Designing a minibinder against DNA-deoxyinosine glycosylase

The target was DNA-deoxyinosine glycosylase from Bacillota: MKDVFGLKYGLPPVYSPECRVLILGSFPSVLSRGNFYYGNPRNRFWHMLGEIYGESVPADKEGRARFLLARKIALWDMVKECEIAGSSDSDLKNLTRENINDIPSLISGGAVEKILCNGGKSYSLYKKYFAGVISLPYFLMPSTSPANFAFDADKWRRALPDK

The starting binder was: MKEEKLKEFKEVLEEKIEGLQIGDYSEDDSLKSFVKAIEKIGNAEELKEILELAKELEKEKLNKNAKEFLEELIKETEKILEKIEKNQ

The two are predicted to dock like this:
């Protein structure tokens, strides 16, 4: 039986030294934690990538990772771990530095040249912990969440690597 | 006729409540996002349909997080509905 409360951990990054862009979410959903990034079928992330690049993205974890890396896209989340206790606000509210992934170490020595924050929480956390430490440009991207009812992929298209 | 978009909103709301019941608390689908979508609807009849769904979901056995989310959504939706009806 799956225990959905308590201390939970995020997913490992998708990364190679050739990656030019790093996409950061906040923390994976329950569906994603048992599978792979953006696992809710209503999340626009994978469909958006297919539309931008003009080809279907595979549905399996390994195919999705290959699709990203072939296009020099790295993927991670801001939060390494957090306590899920069922409060009325998001449990992502009371984070400390110990709950945050080591973004500087991931990208050190590689080719990442900009950061794309998928949604406002990711952007807020990145700005708080890394804007003073990492000199790369970073951008607030429209959330791919199904709850972003006014989603428009244009900013993503302009920010992602060509072809 | 915006039947498809209202249907999608209702389904996403149901998914949000189910997520709160199992500890899925993604910040990117917070109450603020739902309220902004409701503000853009601008149609009293559709807002009443949303209130009807929210009140039906409230009848289920919900944990504290899901119940608080629905109570706040209902409160904000009623405020928006009142503004629309006063401006007619």
């Amino acid at each position: 039986m799956k225990d959905v409360f308590g201390l939970k951990y995020g997913l490992p990054p998708v990364y190679s030294p050739e990656c030019r862009v790093l996409i950061l979410g906040s923390f994976p959903s329950v569906l994603s934690r048992g599978n792979f990034y953006y696992g809710n079928p209503r999340n626009r992330f994978w469909h958006m990538l297919g539309e931008i690049y003009g080809e279907s993205v595979p549905a399996d974890k390994e195919g999705r990772a290959r699709f990203l890396l072939a296009r020099k896209i790295a993927l991670w989340d801001m939060v390494k771990e957090c306590e899920i206790a069922g409060s009325s606000d998001s449990d992502l509210k009371n984070l400390t530095r110990e709950n945050i992934n080591d973004i500087p170490s991931l990208i050190s020595g590689g080719a990442v040249e900009k950061i794309l924050c998928n949604g406002g929480k990711s952007y807020s956390l990145y700005k708080k912990y890394f804007a003073g430490v990492i000199s790369l440009p970073y951008f607030l991207m429209p959330s791919t969440s199904p709850a972003n009812f006014a989603f428009d992929a244009d900013k993503w298209r302009r920010a992602l690597p060509d072809k | 006729m915006k039947e498809e978009k209202l249907k999608e909103f209702k389904e996403v709301l149901e998914e949000k409540i189910e997520g709160l019941q199992i500890g899925d608390y993604s910040e990117d689908d917070s109450l603020k996002s739902f309220v902004k979508a409701i503000e853009k609807i601008g149609n009293a009849e559709e807002l009443k349909e949303i209130l009807e769904l929210a009140k039906e979901l409230e009848k289920e056995k919900l944990n504290k997080n899901a119940k608080e989310f629905l109570e706040e959504l209902i409160k904000e939706t009623e405020k928006i509905l009142e503004k629309i009806e006063k401006n007619q």

Every structure and binding effect described here was computed, not measured.

Predicted affinity for the first mutant, K5L+F9V+S30D, went up. In the binder's first helix, K5 had made no lasting contact, whereas leucine settled against target F149, a ring that position 9 still touched as valine. In the second helix, D30 reached target A147. The binder also shifted, so that its E8 met target R44 and F149, and its Y25 traded target I84 for a hydrogen bond to the target's F27 backbone. Leucine suits an aromatic surface, but no single replacement could take the credit. This became the running best.

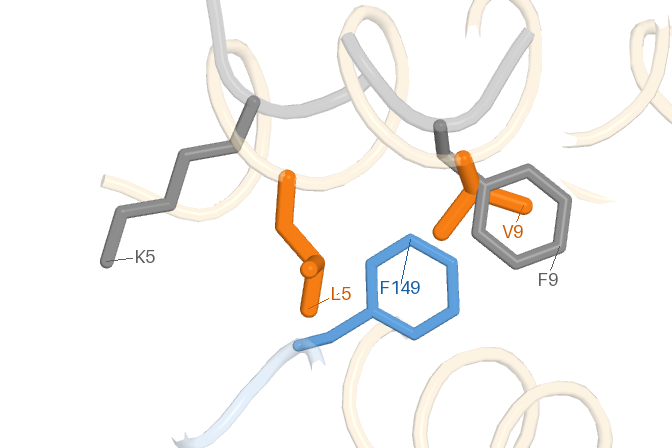
Binder replacements F9V and K5L beside target F149, with old side chains gray, new ones orange and target residues blue. Dashes in these pictures mark polar contacts in a single prediction; the text counts only contacts that most of the models share.

Once L5K+Q21E+D30S was made, the binder was predicted to grip far more loosely than the running best. It could no longer be placed reliably on the target. Two replacements removed the side chains that had just reached target F149 and A147, a plausible cause, although the new charge at binder position 21, which had grazed target F5, may have contributed.

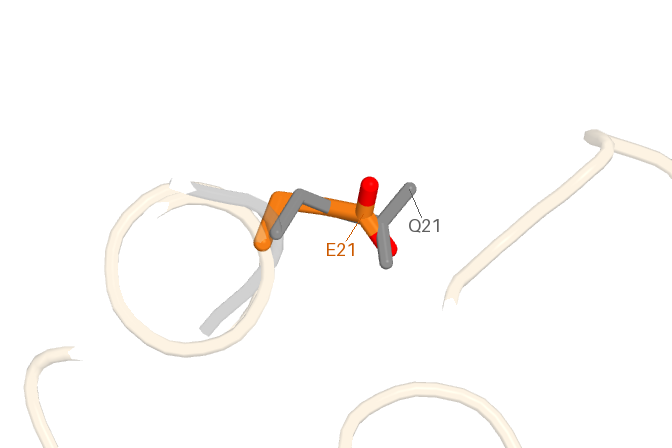
Binder replacement Q21E, laid onto the earlier pose, with no target residue near enough to draw.

The E8D+D24N+E27V mutant, modelled with the target, was seemingly a much weaker binder, with no dependable placement. Binder E8 had formed a salt bridge with target R44. In the binder's loop, D24 had lain against target S29 and V30, while E27 had hydrogen-bonded to target S26 and touched target K121. With one acid shortened and two neutralized, I could not divide the blame.

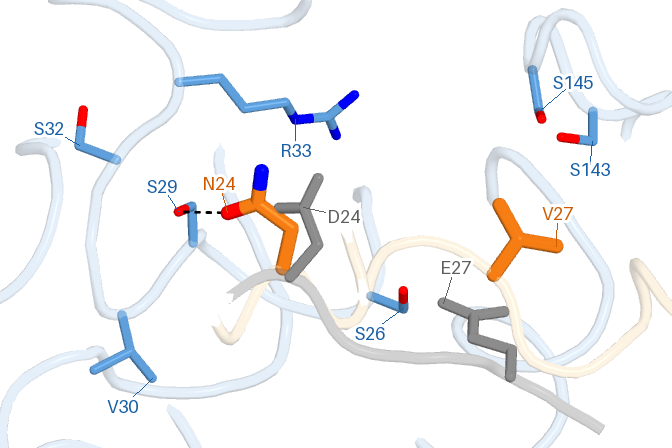
Binder replacements D24N and E27V, with target residues including S26, S29, V30 and R33.

Introduced into the binder, V12A+E15I+F34H left predicted affinity roughly conserved. Binder positions 12 and 34 let go of the target's P146, A147 and F149 patch, and position 15 exchanged target N40 and R42 for G120, Y123 and S124. This was a different binding arrangement, so it said little about whether the old one could spare those contacts. The running best stayed.

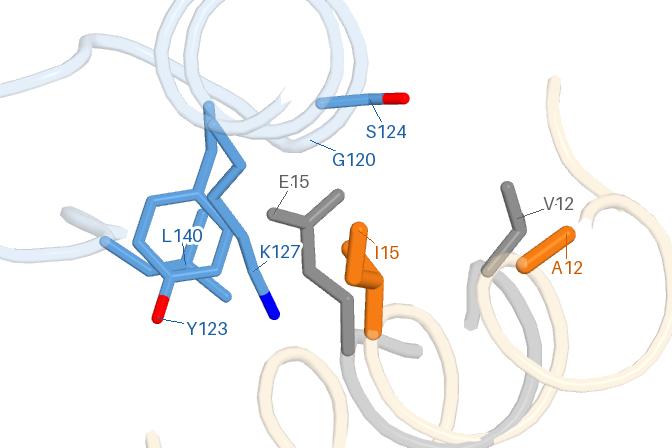
Binder replacements E15I and V12A, with the old binder laid onto the new pose and target residues including G120, Y123 and S124.

As I read the prediction, L5A+E8D was a large loss for binding. Alanine fell short of target F149, and aspartate still touched that ring but lost the salt bridge to target R44. Both replacements kept their chemical character while shortening the side chain, which suggested that reach mattered at one or both positions.

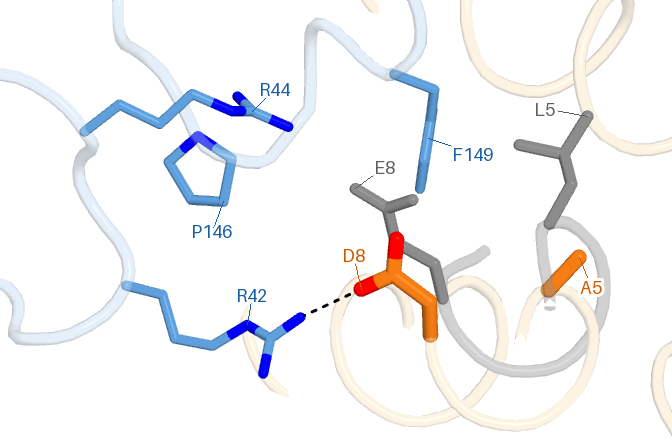
Binder replacements E8D and L5A, with target R42, R44, P146 and F149.

The I22Y+E27L mutant was expected to bind far less tightly than the running best. Tyrosine lost the isoleucine's contact with target V30, while leucine rested on target L92 and K121 without the glutamate's hydrogen bond to target S26. Binder Y25 and N65 also lost their hydrogen bonds to the target backbone, so the damage may have come from disturbing other parts of the interface.

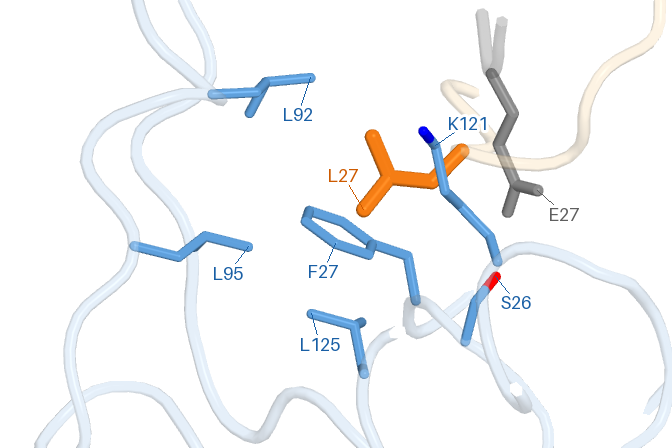
Binder replacement E27L, with target residues including S26, F27, L92 and K121.

Predicted affinity for E27D+N65S stayed about the same. The shorter acid gave up target S26 and only brushed target K121. Serine at 65 preserved the contacts with target G86 and S87, including a hydrogen bond between backbones, which needs no particular side chain. The running best was unchanged.

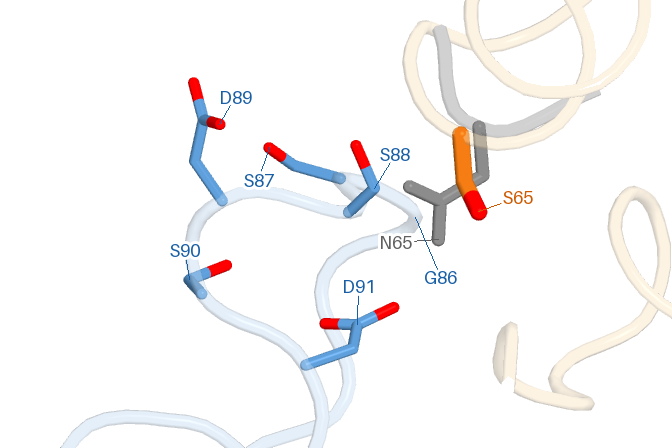
Binder replacement N65S beside the target stretch from G86 to D91.

With E11A+A37P in place, the modelled grip was far looser than that of the running best, and no trustworthy complex emerged. Binder E11 had paired with target R42, and binder A37 had sat against target F149. Proline within the second helix could well have distorted it, though the salt bridge was removed at the same time.

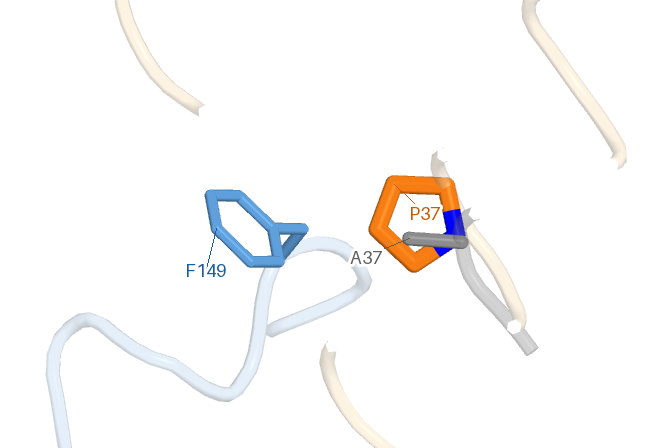
Binder replacement A37P beside target F149.

Modelled in complex, I22K+E27D appeared to be a stronger binder. Yet lysine only skimmed target V30, where isoleucine had packed, and aspartate held neither target S26 nor K121, so the contacts did not explain the gain. E27D had already appeared in a neutral pair, which hinted at the lysine without isolating it. Both replacements were carried forward.

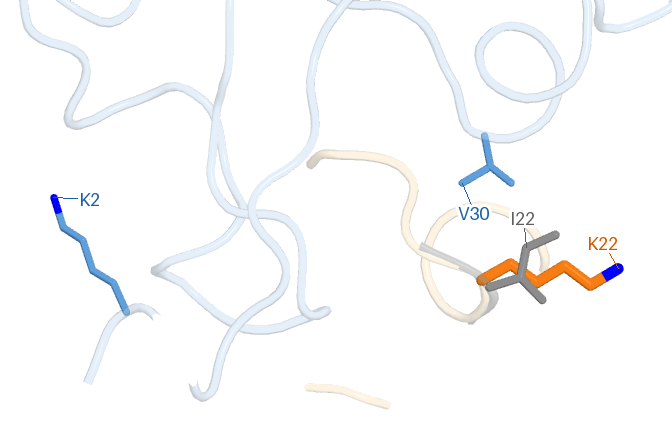
Binder replacement I22K, with target K2 and V30.

Introduced into this new running best, D29Q+D30H+F34K severely compromised predicted affinity and left the binder's position uncertain. Binder D29 had hydrogen-bonded to the backbone of target G120 and K121, D30 had touched target A147, and F34 had covered target A147 and F149. A charged lysine seemed ill suited to that nonpolar patch, but losing either aspartate could also have mattered.

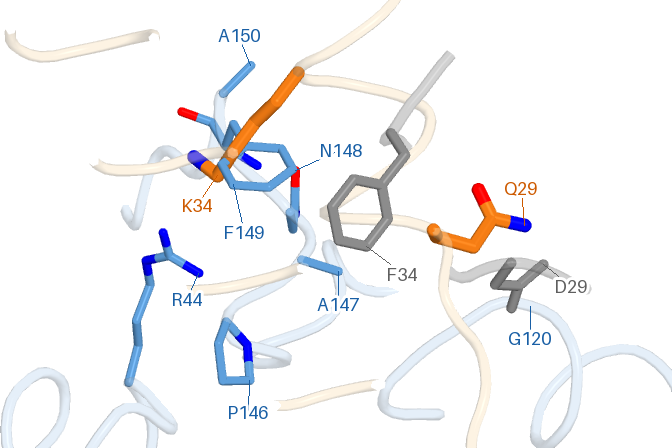
Binder replacements D29Q and F34K, laid onto the earlier pose, with target residues including G120, A147 and F149.

By my reading of the model, L5Y+Y25S+D30E was a heavy loss for binding, with no credible docking arrangement. Binder Y25 had nestled against target F27 and L92 while hydrogen-bonding to target S26 and the F27 backbone, and serine was probably too small to do both jobs. The larger side chains at 5 and 30 might also have crowded target F149 and A147.

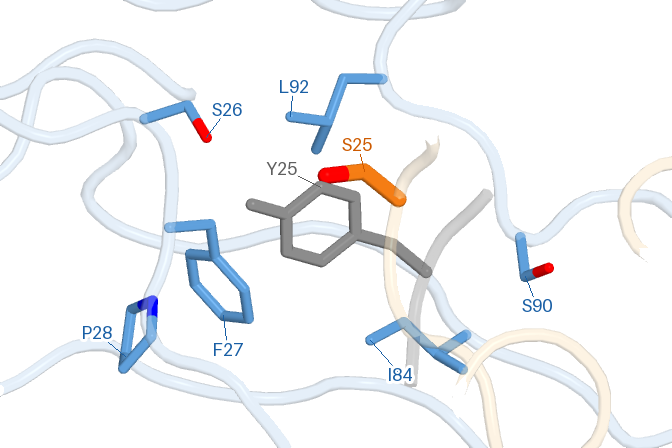
Binder replacement Y25S, with target residues including S26, F27, I84 and L92.

The L5K+V12L mutant was expected to bind much less tightly than the running best. Leucine at 12 kept target P146 and F149 and added R42, but lysine at 5 lost F149, and binder E8 parted from target R44. This echoed the first mutant in reverse, suggesting that binder L5 helped seat this end of the helix.

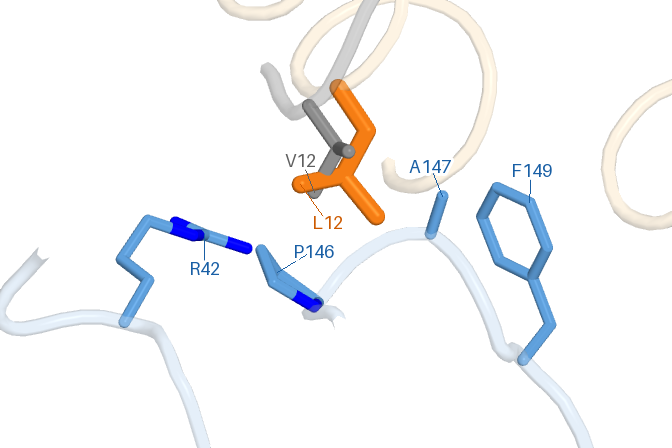
Binder replacement V12L, with target R42, P146, A147 and F149.

Computed affinity for E11K+S26I hardly moved. Lysine still touched target R42, though without a salt bridge, and isoleucine dropped the serine's faint contact with target D91. Tolerance of this charge reversal suggested that binder E11 was dispensable, and that proline had been the likelier problem in E11A+A37P. Neither replacement was kept.

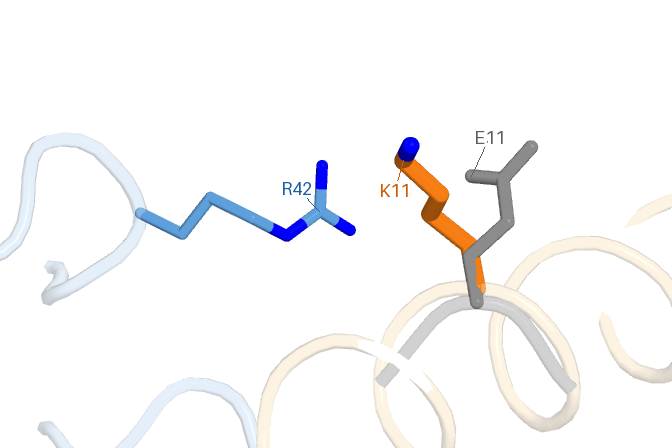
Binder replacement E11K beside target R42.

Once S26Y+N63S was made, the binder was predicted to grip more tightly than the running best. Where serine had scarcely reached target D91, tyrosine lay against S88 and D91, and its backbone hydrogen-bonded to D91. Binder position 63 went from grazing target G86 to resting on target F5. Either loop could have supplied the gain through a closer fit, and the pair was adopted.

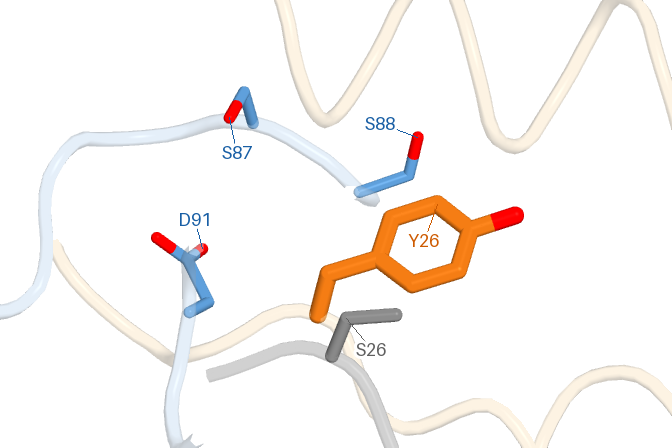
Binder replacement S26Y, with target S87, S88 and D91.

The A37G+E58L+N65K mutant, modelled on the target, looked a far weaker binder. Glycine nearly lost target F149 and may have loosened the second helix, while position 58 made no lasting contact before or after. Lysine at 65 formed a salt bridge with target D91 but surrendered G86 and S87, and binder S63 left target F5. The new charge pair apparently could not make up for these changes.

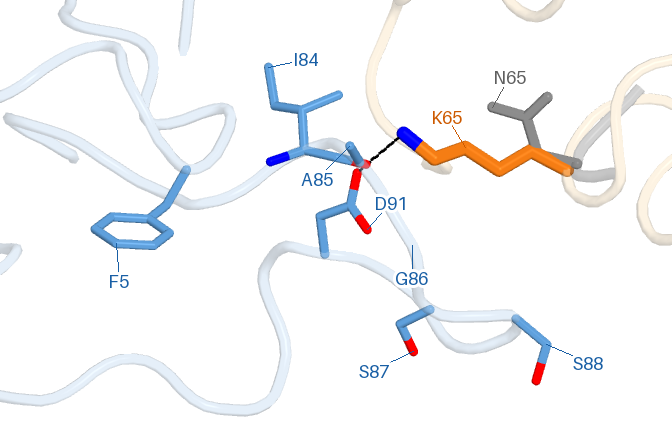
Binder replacement N65K, with target residues including F5, G86, S87 and D91.

The overall best therefore carried K5L+F9V+I22K+S26Y+E27D+S30D+N63S, and was predicted to bind far better than the start, with a confidently modelled interface.

Its sequence was: MKEELLKEVKEVLEEKIEGLQKGDYYDDDDLKSFVKAIEKIGNAEELKEILELAKELEKEKLSKNAKEFLEELIKETEKILEKIEKNQ

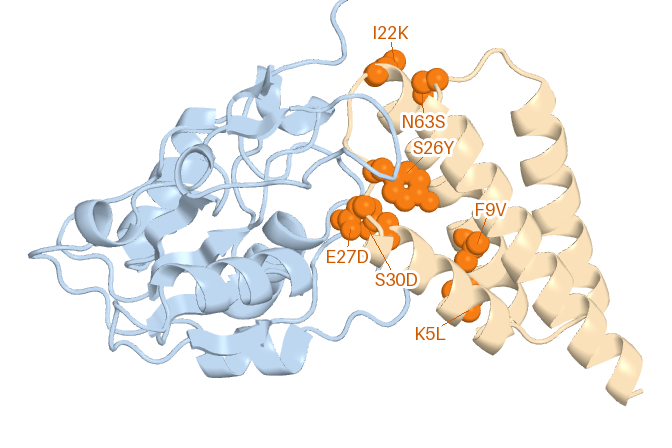
The final complex, with the target pale blue, the binder pale orange and side chains that differ from the start as orange spheres.

So what did this target want? The predictions favored a nonpolar cradle around target P146, A147 and F149, built from binder L5, V9, V12, F34 and A37. Beside it they favored glutamates at binder positions 8 and 15, long enough to reach target R44 and R42, and an aspartate at 30 against target S145 and A147. In the binder's first loop, the preferred design placed D24 on target S29 and V30, and tyrosines at 25 and 26 against target F27, L92, S88 and D91. Further along, it used small polar residues: serine at 63 on target F5, and asparagine at 65 on target G86 and S87, where serine had also been tolerated.

The predictions argued against shrinking or charging binder L5, shortening E8, removing the Y25 ring, making position 27 hydrophobic, putting proline or glycine at 37, or putting lysine at 34 or 65. Each of those warnings came from combined replacements, so each remained an inference about the individual position.